# Varying a minibinder against a cyanovirin-N domain protein

The target is the cyanovirin-N domain-containing protein from Monilinia vaccinii-corymbosi.

Target sequence: MAKLSSVLFVSASLLVSVTNAASGFLKSCDVGTLGYIAPKISISCGGVTKQLDMNTCIGNVGGKLVWGKTGFSGACRNCAISKNSLCCGECDEYGPPGNTKYGPPGNTINHNTCVTADDGIGYDSKKEELYC

Starting binder sequence: ESEYERKAKELAEKYKEKLRAGDISAADELRRKLNDLGEELGVPVLEQNKVQVEVLEEVLKELEEEGVDEKILEKLRKRIENKKEFIERLENN

Predicted complex (target, then binder):
Amino acid sequence: MAKLSSVLFVSASLLVSVTNAASGFLKSCDVGTLGYIAPKISISCGGVTKQLDMNTCIGNVGGKLVWGKTGFSGACRNCAISKNSLCCGECDEYGPPGNTKYGPPGNTINHNTCVTADDGIGYDSKKEELYC
Amino acid sequence: ESEYERKAKELAEKYKEKLRAGDISAADELRRKLNDLGEELGVPVLEQNKVQVEVLEEVLKELEEEGVDEKILEKLRKRIENKKEFIERLENN
């Protein structure tokens, strides 16, 4: 006889959906209010302004913004919100010490690097907090 | 003419002199000062980039006429192109 496995399967699928906590904050927050004052973003969630220090969420790896690292604002500049993304016009490319003798002239700077905020930021409804 | 634009033109003259001398490190320091100035004066990032493109295109034209090292010119052209792409991204949102 057919077991109620499909019902359990649906329940397990819902639980797996809950584990997607490190993304999707725009389901709870108004993207039209997304702002940036270095190094923090701000956004209205449920009518209350929340902030997140993006230095805790992203870093600069080889001139690109990368989730899961830290300290991006020490090496990146010229940053602004572009729709649902944080974009920086300049990030330093960190090479080993001494590359000025045989490397290209000056630092190579990766321009126009972005992270899509909804890809790495979640909203914890119990704590009423943004997190990454 | 904004205060940022006036000062950007002043820094651009020094930047051009450093590029003529092949002093890329000093030229990069002047570029960083221009970004720091924009932040200090509270100039929107879009406006900063538009001013920088205008100034850098004038620098590029002058250095091209002088026959400066092509590797320097190529880097400057790529920087200008990248800033134009960034401006387009910011304006399209």
């Amino acid at each position: 006889m057919a077991k109620l496995s499909s019902v359990l399967f649906v329940s397990a699928s819902l639980l797996v959906s809950v584990t997607n906590a490190a993304s999707g904050f725009l389901k709870s927050c108004d993207v039209g209010t997304l702002g940036y004052i270095a190094p923090k973003i701000s956004i209205s969630c449920g009518g209350v302004t929340k902030q997140l220090d993006m230095n805790t969420c992203i870093g600069n790896v080889g001139g690109k913004l990368v989730w899961g690292k830290t300290g991006f604002s020490g090496a990146c500049r010229n940053c602004a919100i572009s729709k649902n993304s944080l974009c920086c016009g300049e990030c330093d490319e960190y090479g080993p010490p001494g590359n000025t003798k045989y490397g290209p002239p000056g630092n190579t700077i990766n321009h126009n690097t972005c992270v899509t905020a909804d890809d790495g930021i979640g909203y914890d409804s119990k704590k009423e907090e943004l997190y990454c | 003419e904004s205060e940022y634009e006036r000062k950007a033109k002043e820094l651009a003259e020094k930047y051009k002199e450093k590029l003529r001398a092949g002093d890329i490190s000093a030229a990069d320091e002047l570029r960083r000062k221009l970004n720091d100035l924009g932040e200090e004066l509270g100039v929107p990032v879009l406006e900063q980039n538009k001013v920088q493109v205008e100034v850098l295109e004038e620098v590029l034209k002058e250095l091209e006429e002088e026959g400066v090292d092509e590797k320097i010119l190529e880097k400057l052209r790529k920087r200008i192109e990248n800033k134009k792409e960034f401006i387009e991204r910011l304006e399209n949102n």

Nothing here is measured: the structures are predicted, and every statement about binding is inferred from them.

## 1. L90E

Changing the binder's L90 to glutamate makes predicted affinity fall sharply from the baseline, which is the starting design. The leucine, in helix 4, only grazes the target's A80, I81 and S82, yet the variant cannot be docked with confidence. A plausible reason is that a carboxylate loses water against this uncharged stretch of strand without finding a charged partner.

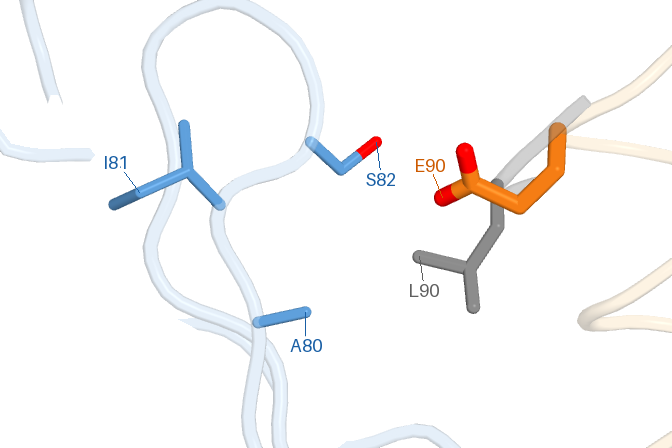
L90E overlaid on the baseline pose near target A80, I81 and S82, with the old side chain gray, the new one orange and target residues blue. Here and below, any dashes link polar atoms that lie close in one sampled model; only those that persist from model to model count as bonds in the text.

## 2. K75R

With K75R in helix 4, the ranking is essentially unchanged. Lysine and arginine both just brush the target's G106, so the change preserves both the positive charge and a marginal contact. The baseline keeps K75.

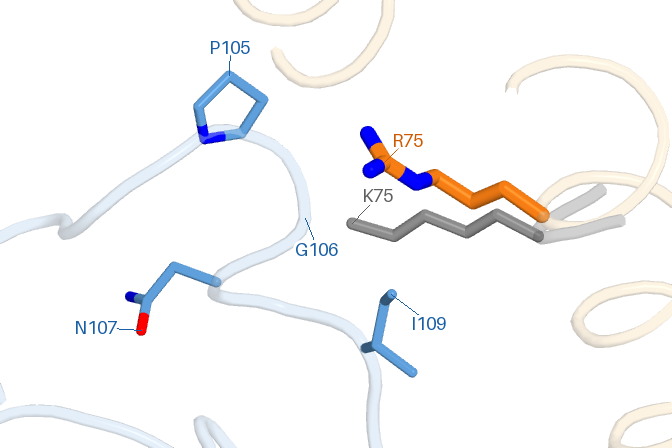
K75R beside target P105, G106, N107 and I109.

## 3. N93E

The predicted effect of N93E, in the binder's terminal loop, is neutral. Asparagine hydrogen-bonds to target S82 and rests against S82 and K83, whereas glutamate only skims I81, S82 and K83, forming no salt bridge. Binder N35 also loses its hydrogen bond to target E90. These losses cost nothing evident, but the change is not kept.

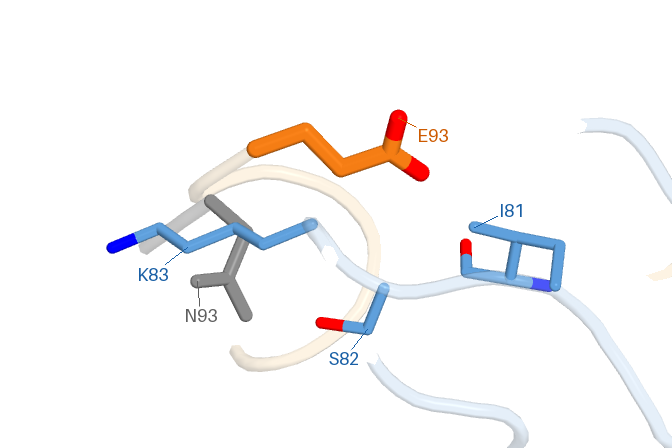
N93E near target I81, S82 and K83.

## 4. K75L

K75L ranks level with the baseline and is set aside. Leucine gives up the faint contact with target G106, and the pose shifts: binder R32 approaches the like-charged target R77, and binder N93 stops packing on target S82. Position 75 appears to need no positive charge.

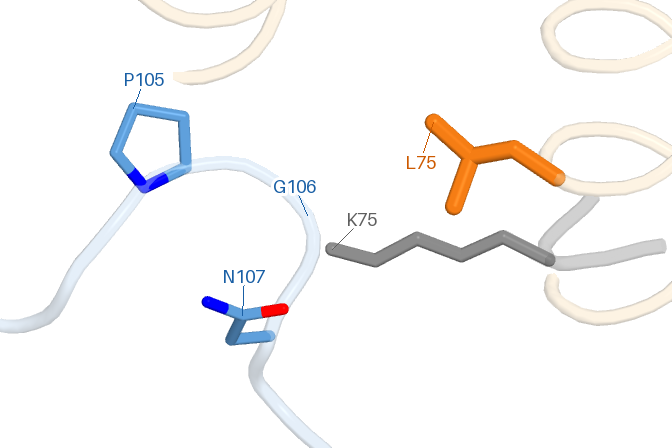
K75L with target P105, G106 and N107.

## 5. N93V

Predicted affinity holds steady with N93V. The valine side chain cannot hydrogen-bond to target S82 and retains only a glancing contact with target K83, while binder N35 no longer packs on target R77. The bond to S82 looks dispensable, as an exposed bond at a chain end often is. The baseline stands.

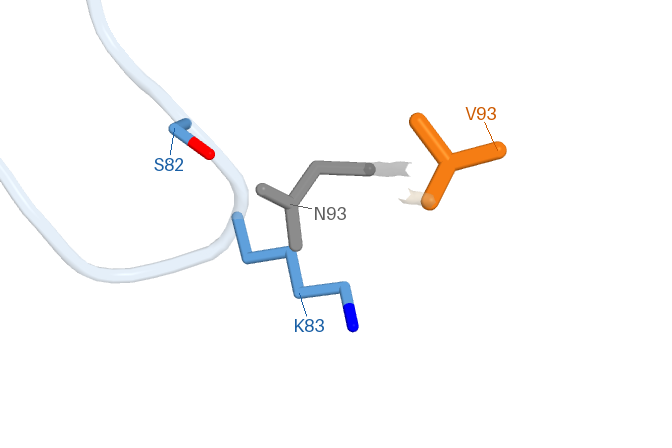
N93V next to target S82 and K83.

## 6. E85A

The variant E85A ranks about the same as the baseline. This helix 4 glutamate makes only slight contact with target N112, and alanine has no stable partner. The side chain seems to contribute little to the interface, and the change is not adopted.

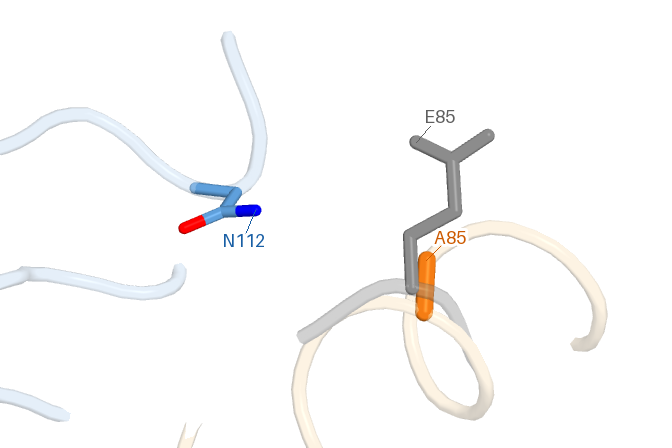
E85A and target N112.

## 7. N93L

N93L leaves predicted affinity about where it was, so the baseline keeps its asparagine. Leucine lies loosely by target S82 and K83 without the hydrogen bond, and binder N35 again loses its packing on target R77. Acidic and hydrophobic replacements fare alike, suggesting that the target asks little of this terminus.

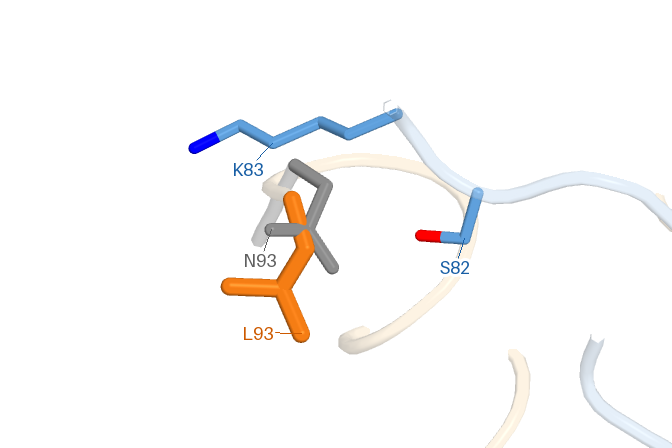
N93L alongside target S82 and K83.

## 8. L90T

The predicted effect of L90T is strongly negative. Leucine's light contact with target A80, I81 and S82 gives way to a complex with no reliable arrangement. Threonine is uncharged, so charge alone cannot account for the sensitivity of this position. Its shorter, more polar side chain may fail to cover the strand.

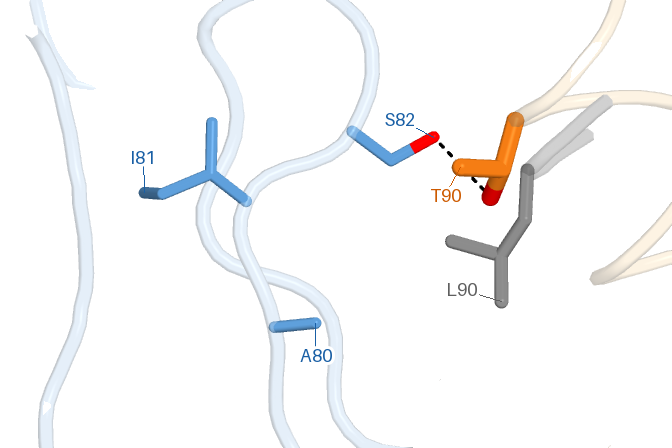
L90T against target A80, I81 and S82.

## 9. L90A

L90A ranks far below the baseline, again without a trustworthy pose. Alanine is nonpolar and favors helices, so the likeliest deficit is its reach toward target A80, I81 and S82. Taken together, the changes here suggest a need for hydrophobic bulk, which leucine's sparse contacts would not have revealed.

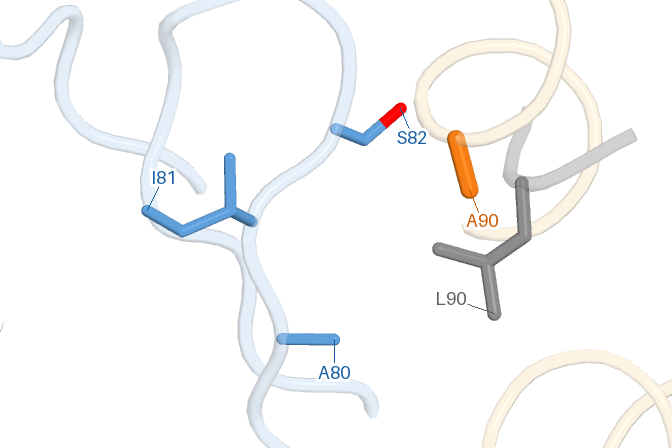
L90A facing target A80, I81 and S82.

## 10. N35I/N49G/L90A

Predicted affinity drops steeply for N35I/N49G/L90A, and its placement is uncertain. In the baseline, binder N35 in helix 2 packs on target R77 and hydrogen-bonds to target E90, while binder N49 in helix 3 hydrogen-bonds to target N78. Neither new residue offers a polar side chain. However, L90A is just as damaging alone, so the other changes cannot be judged.

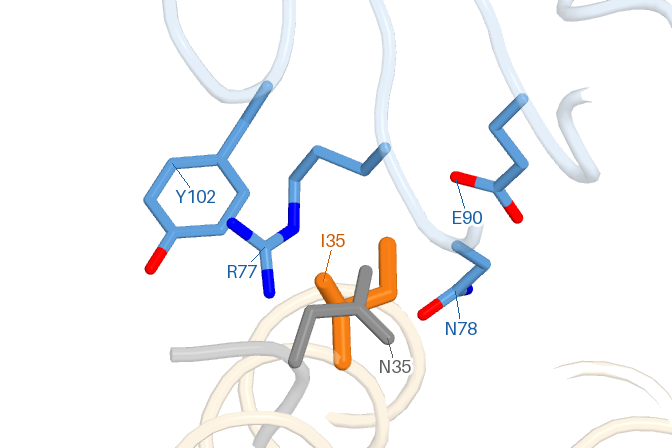
N35I among target R77, N78, E90 and Y102.

## 11. R89L

With R89L in helix 4, predicted affinity rises, and this variant becomes the baseline. Arginine hydrogen-bonds to target N112 and packs on N112 and C114. Leucine instead packs on target C87 and has a backbone hydrogen bond with target S82.

Elsewhere, binder N82 gains a backbone hydrogen bond with target N112, while binder N35 and N93 lose their packing on target R77 and S82, respectively. A compact nonpolar side chain probably suits the cysteine surface better and may let the helix settle against the strands.

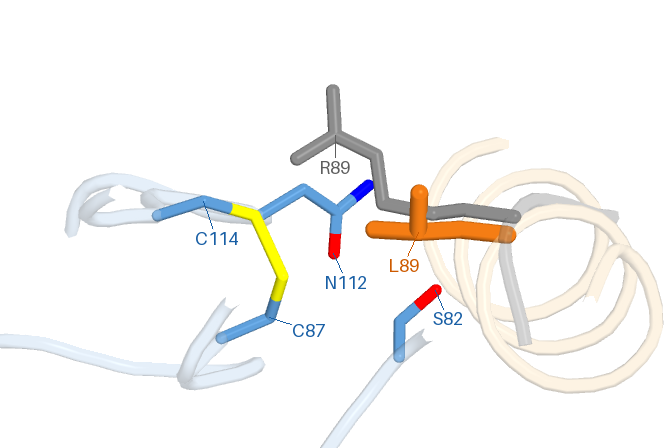
R89L with target S82, C87, N112 and C114.

## 12. N49Q/R79E/F86L

The variant N49Q/R79E/F86L ranks better, and all three changes join R89L in the baseline. In helix 3, Q49 only brushes target N78, to which asparagine was hydrogen-bonded. Binder position 79, in helix 4, has no lasting target contact with either charge. Further along that helix, F86 spreads over target N78, C87, C88, G89 and N112, whereas leucine packs only on G89.

Binder L90 now packs on target A80, and binder V45 loses that contact. The smaller residue at 86 might let L90 seat more closely, but no variant isolates any of these changes.

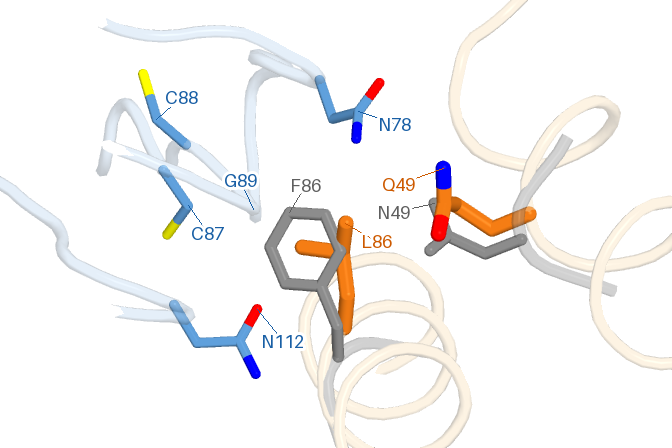
F86L and N49Q near target N78, C87, C88, G89 and N112.

## 13. R32D

The predicted effect of R32D, in helix 2, is positive, and the change is carried forward. Arginine packs on target Y102 and has hydrogen bonds involving the backbone with Y102 and G103. Aspartate abandons these and sits near target E90, a like charge, so its own contacts do not explain the gain.

The benefit may be indirect. Binder N35 gains hydrogen bonds to target N78 and E90, and binder N93 packs on target K83, as though releasing the Y102 region lets the binder fit better elsewhere.

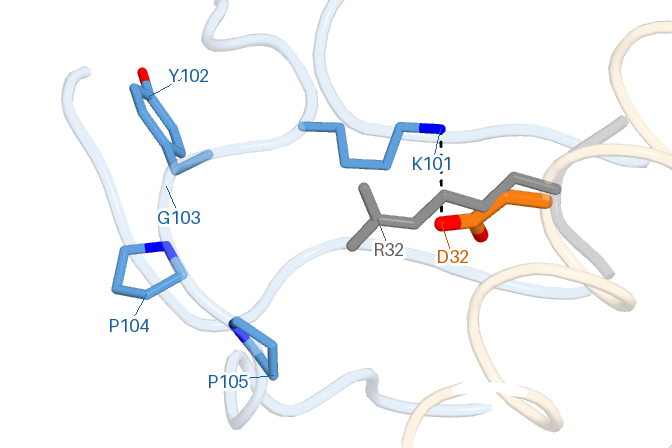
R32D by target K101, Y102, G103, P104 and P105.

## 14. R31K/V45E/Q48I

R31K/V45E/Q48I ranks much worse, with no dependable pose. In the baseline, binder R31 in helix 2 packs on target E90 and forms a salt bridge with it. In helix 3, V45 packs on target N78 and Q48 grazes it. Lysine keeps the charge but lacks arginine's flat, two-pronged hydrogen-bonding group, and glutamate puts a charge at a packing position. Either could be costly, though Q48I cannot be excluded.

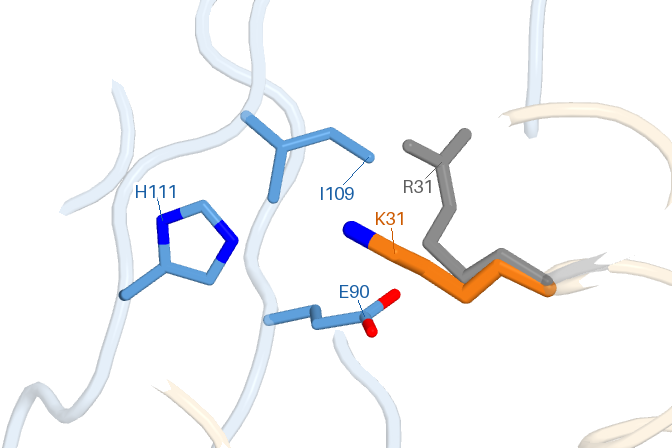
R31K superimposed on the baseline pose, with target E90, I109 and H111.

## 15. D32E/Q49F/L86T

For D32E/Q49F/L86T, predicted affinity falls a long way and no convincing complex emerges. The longer glutamate could bring its charge nearer target E90 than aspartate does. Phenylalanine adds bulk where glutamine only skims target N78, and threonine shortens the side chain that packs on target G89. Each is a possible cause.

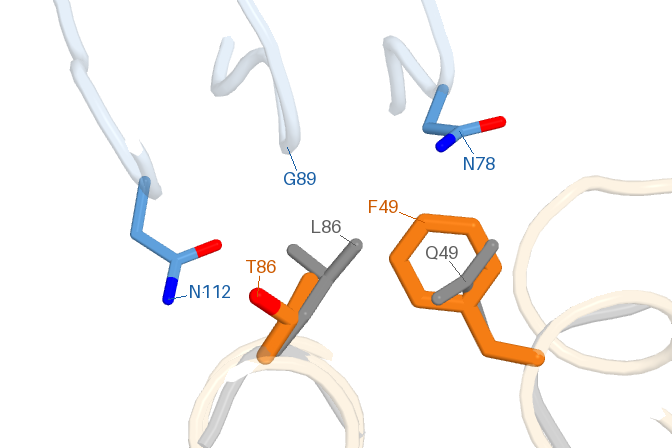
L86T and Q49F laid over the baseline pose, with target N78, G89 and N112.

## 16. D32Y/N82Q/N93L

The predicted effect of D32Y/N82Q/N93L is negative. Tyrosine packs on target Y102 instead of sitting beside target E90. Binder D36 gains a hydrogen bond to Y102, and binder D36 and E39 form salt bridges with target K101. In helix 4, Q82 keeps the packing on target H111 and the backbone hydrogen bond with target N112, but loses asparagine's hydrogen bond to H111. Binder L93 loses touch with target K83.

Because N93L was neutral on an earlier baseline, suspicion falls on the lost H111 bond or the renewed engagement of Y102. The added contacts do not make up the difference, and the baseline stays.

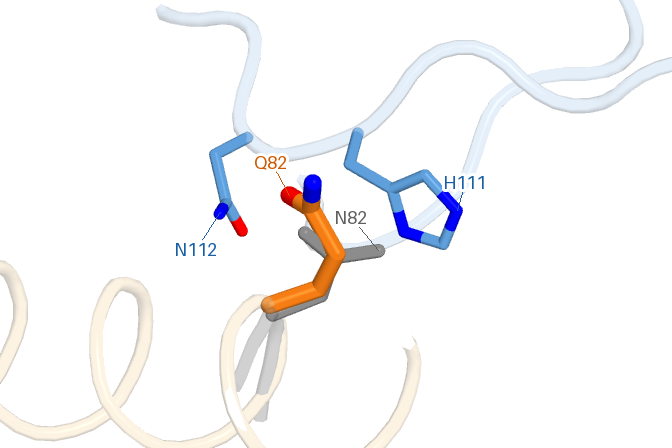
N82Q next to target H111 and N112.

## 17. N82E/L86V/L90H

The variant N82E/L86V/L90H ranks far worse and cannot be positioned reliably. All three changes lie in helix 4. Glutamate replaces the amide that hydrogen-bonds to target H111, valine shortens the side chain on target G89, and histidine brings a polar ring to target A80. The outcome fits the earlier sensitivity of binder position 90, without singling it out.

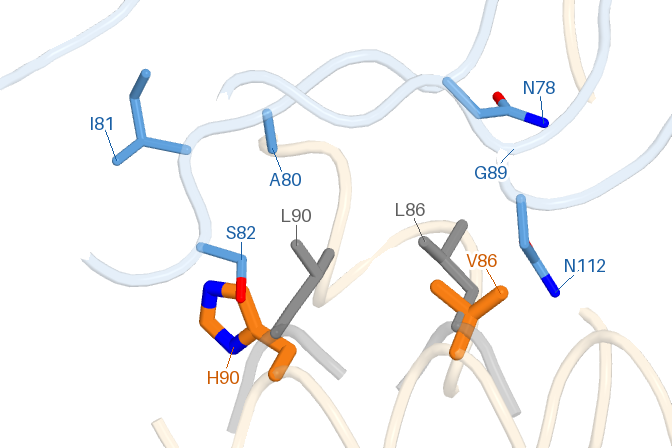
L90H and L86V placed on the baseline pose, with target N78, A80, I81, S82, G89 and N112.

## 18. L86W

L86W causes a large fall in predicted affinity and leaves the pose unresolved. Leucine packs on target G89, which has no side chain and so allows close approach to the strand. Phenylalanine fits here in earlier baselines, but tryptophan's larger ring system probably holds the helix too far away.

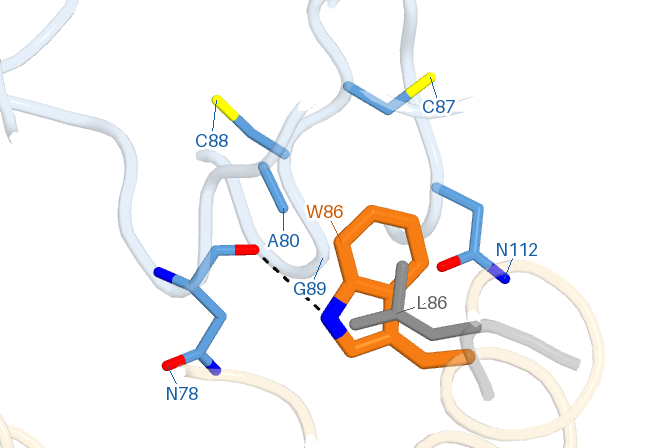
L86W amid target N78, A80, C87, C88, G89 and N112.

## What the predictions favor

The best design is variant 13, which carries R32D/N49Q/R79E/F86L/R89L. It ranks far better than the starting design, and its interface is predicted with confidence.

Final binder sequence: ESEYERKAKELAEKYKEKLRAGDISAADELRDKLNDLGEELGVPVLEQQKVQVEVLEEVLKELEEEGVDEKILEKLRKEIENKKELIELLENN

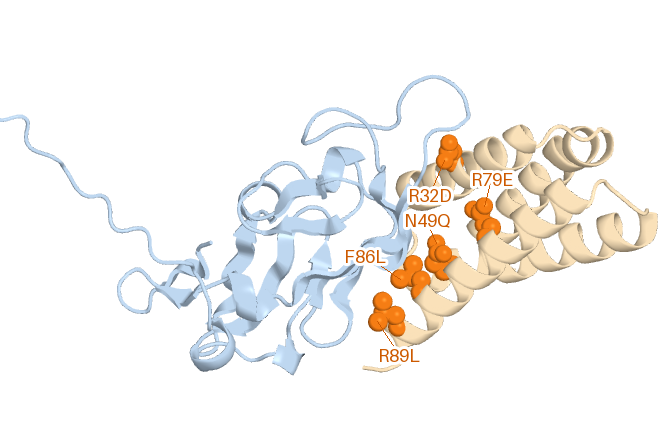
The final complex, with the target pale blue, the binder pale orange and side chains that differ from the start as orange spheres.

The predictions favor medium-sized hydrophobic side chains where helix 4 meets the target's strands: binder L86 on target G89, L89 by target S82 and L90 on target A80. The evidence is clearest at 90, where leucine is preferred over shorter or charged residues, and at 89, where it outranks arginine.

Around them, the model retains a set of polar partners. Binder R31 and K83 form salt bridges with target E90, binder N35 hydrogen-bonds to target N78 and E90, and binder N82 to target H111 and N112. Binder V45 packs on target N78. None of these is changed alone, so their individual importance is less certain. Aspartate is favored over arginine at binder position 32, probably for indirect reasons, while 75, 85 and 93 tolerate the single changes tried.

The predictions argue against replacing binder L90, against tryptophan at 86 and, more tentatively, against threonine or valine there. Reaching for extra contacts around target K101 and Y102 brings no evident reward.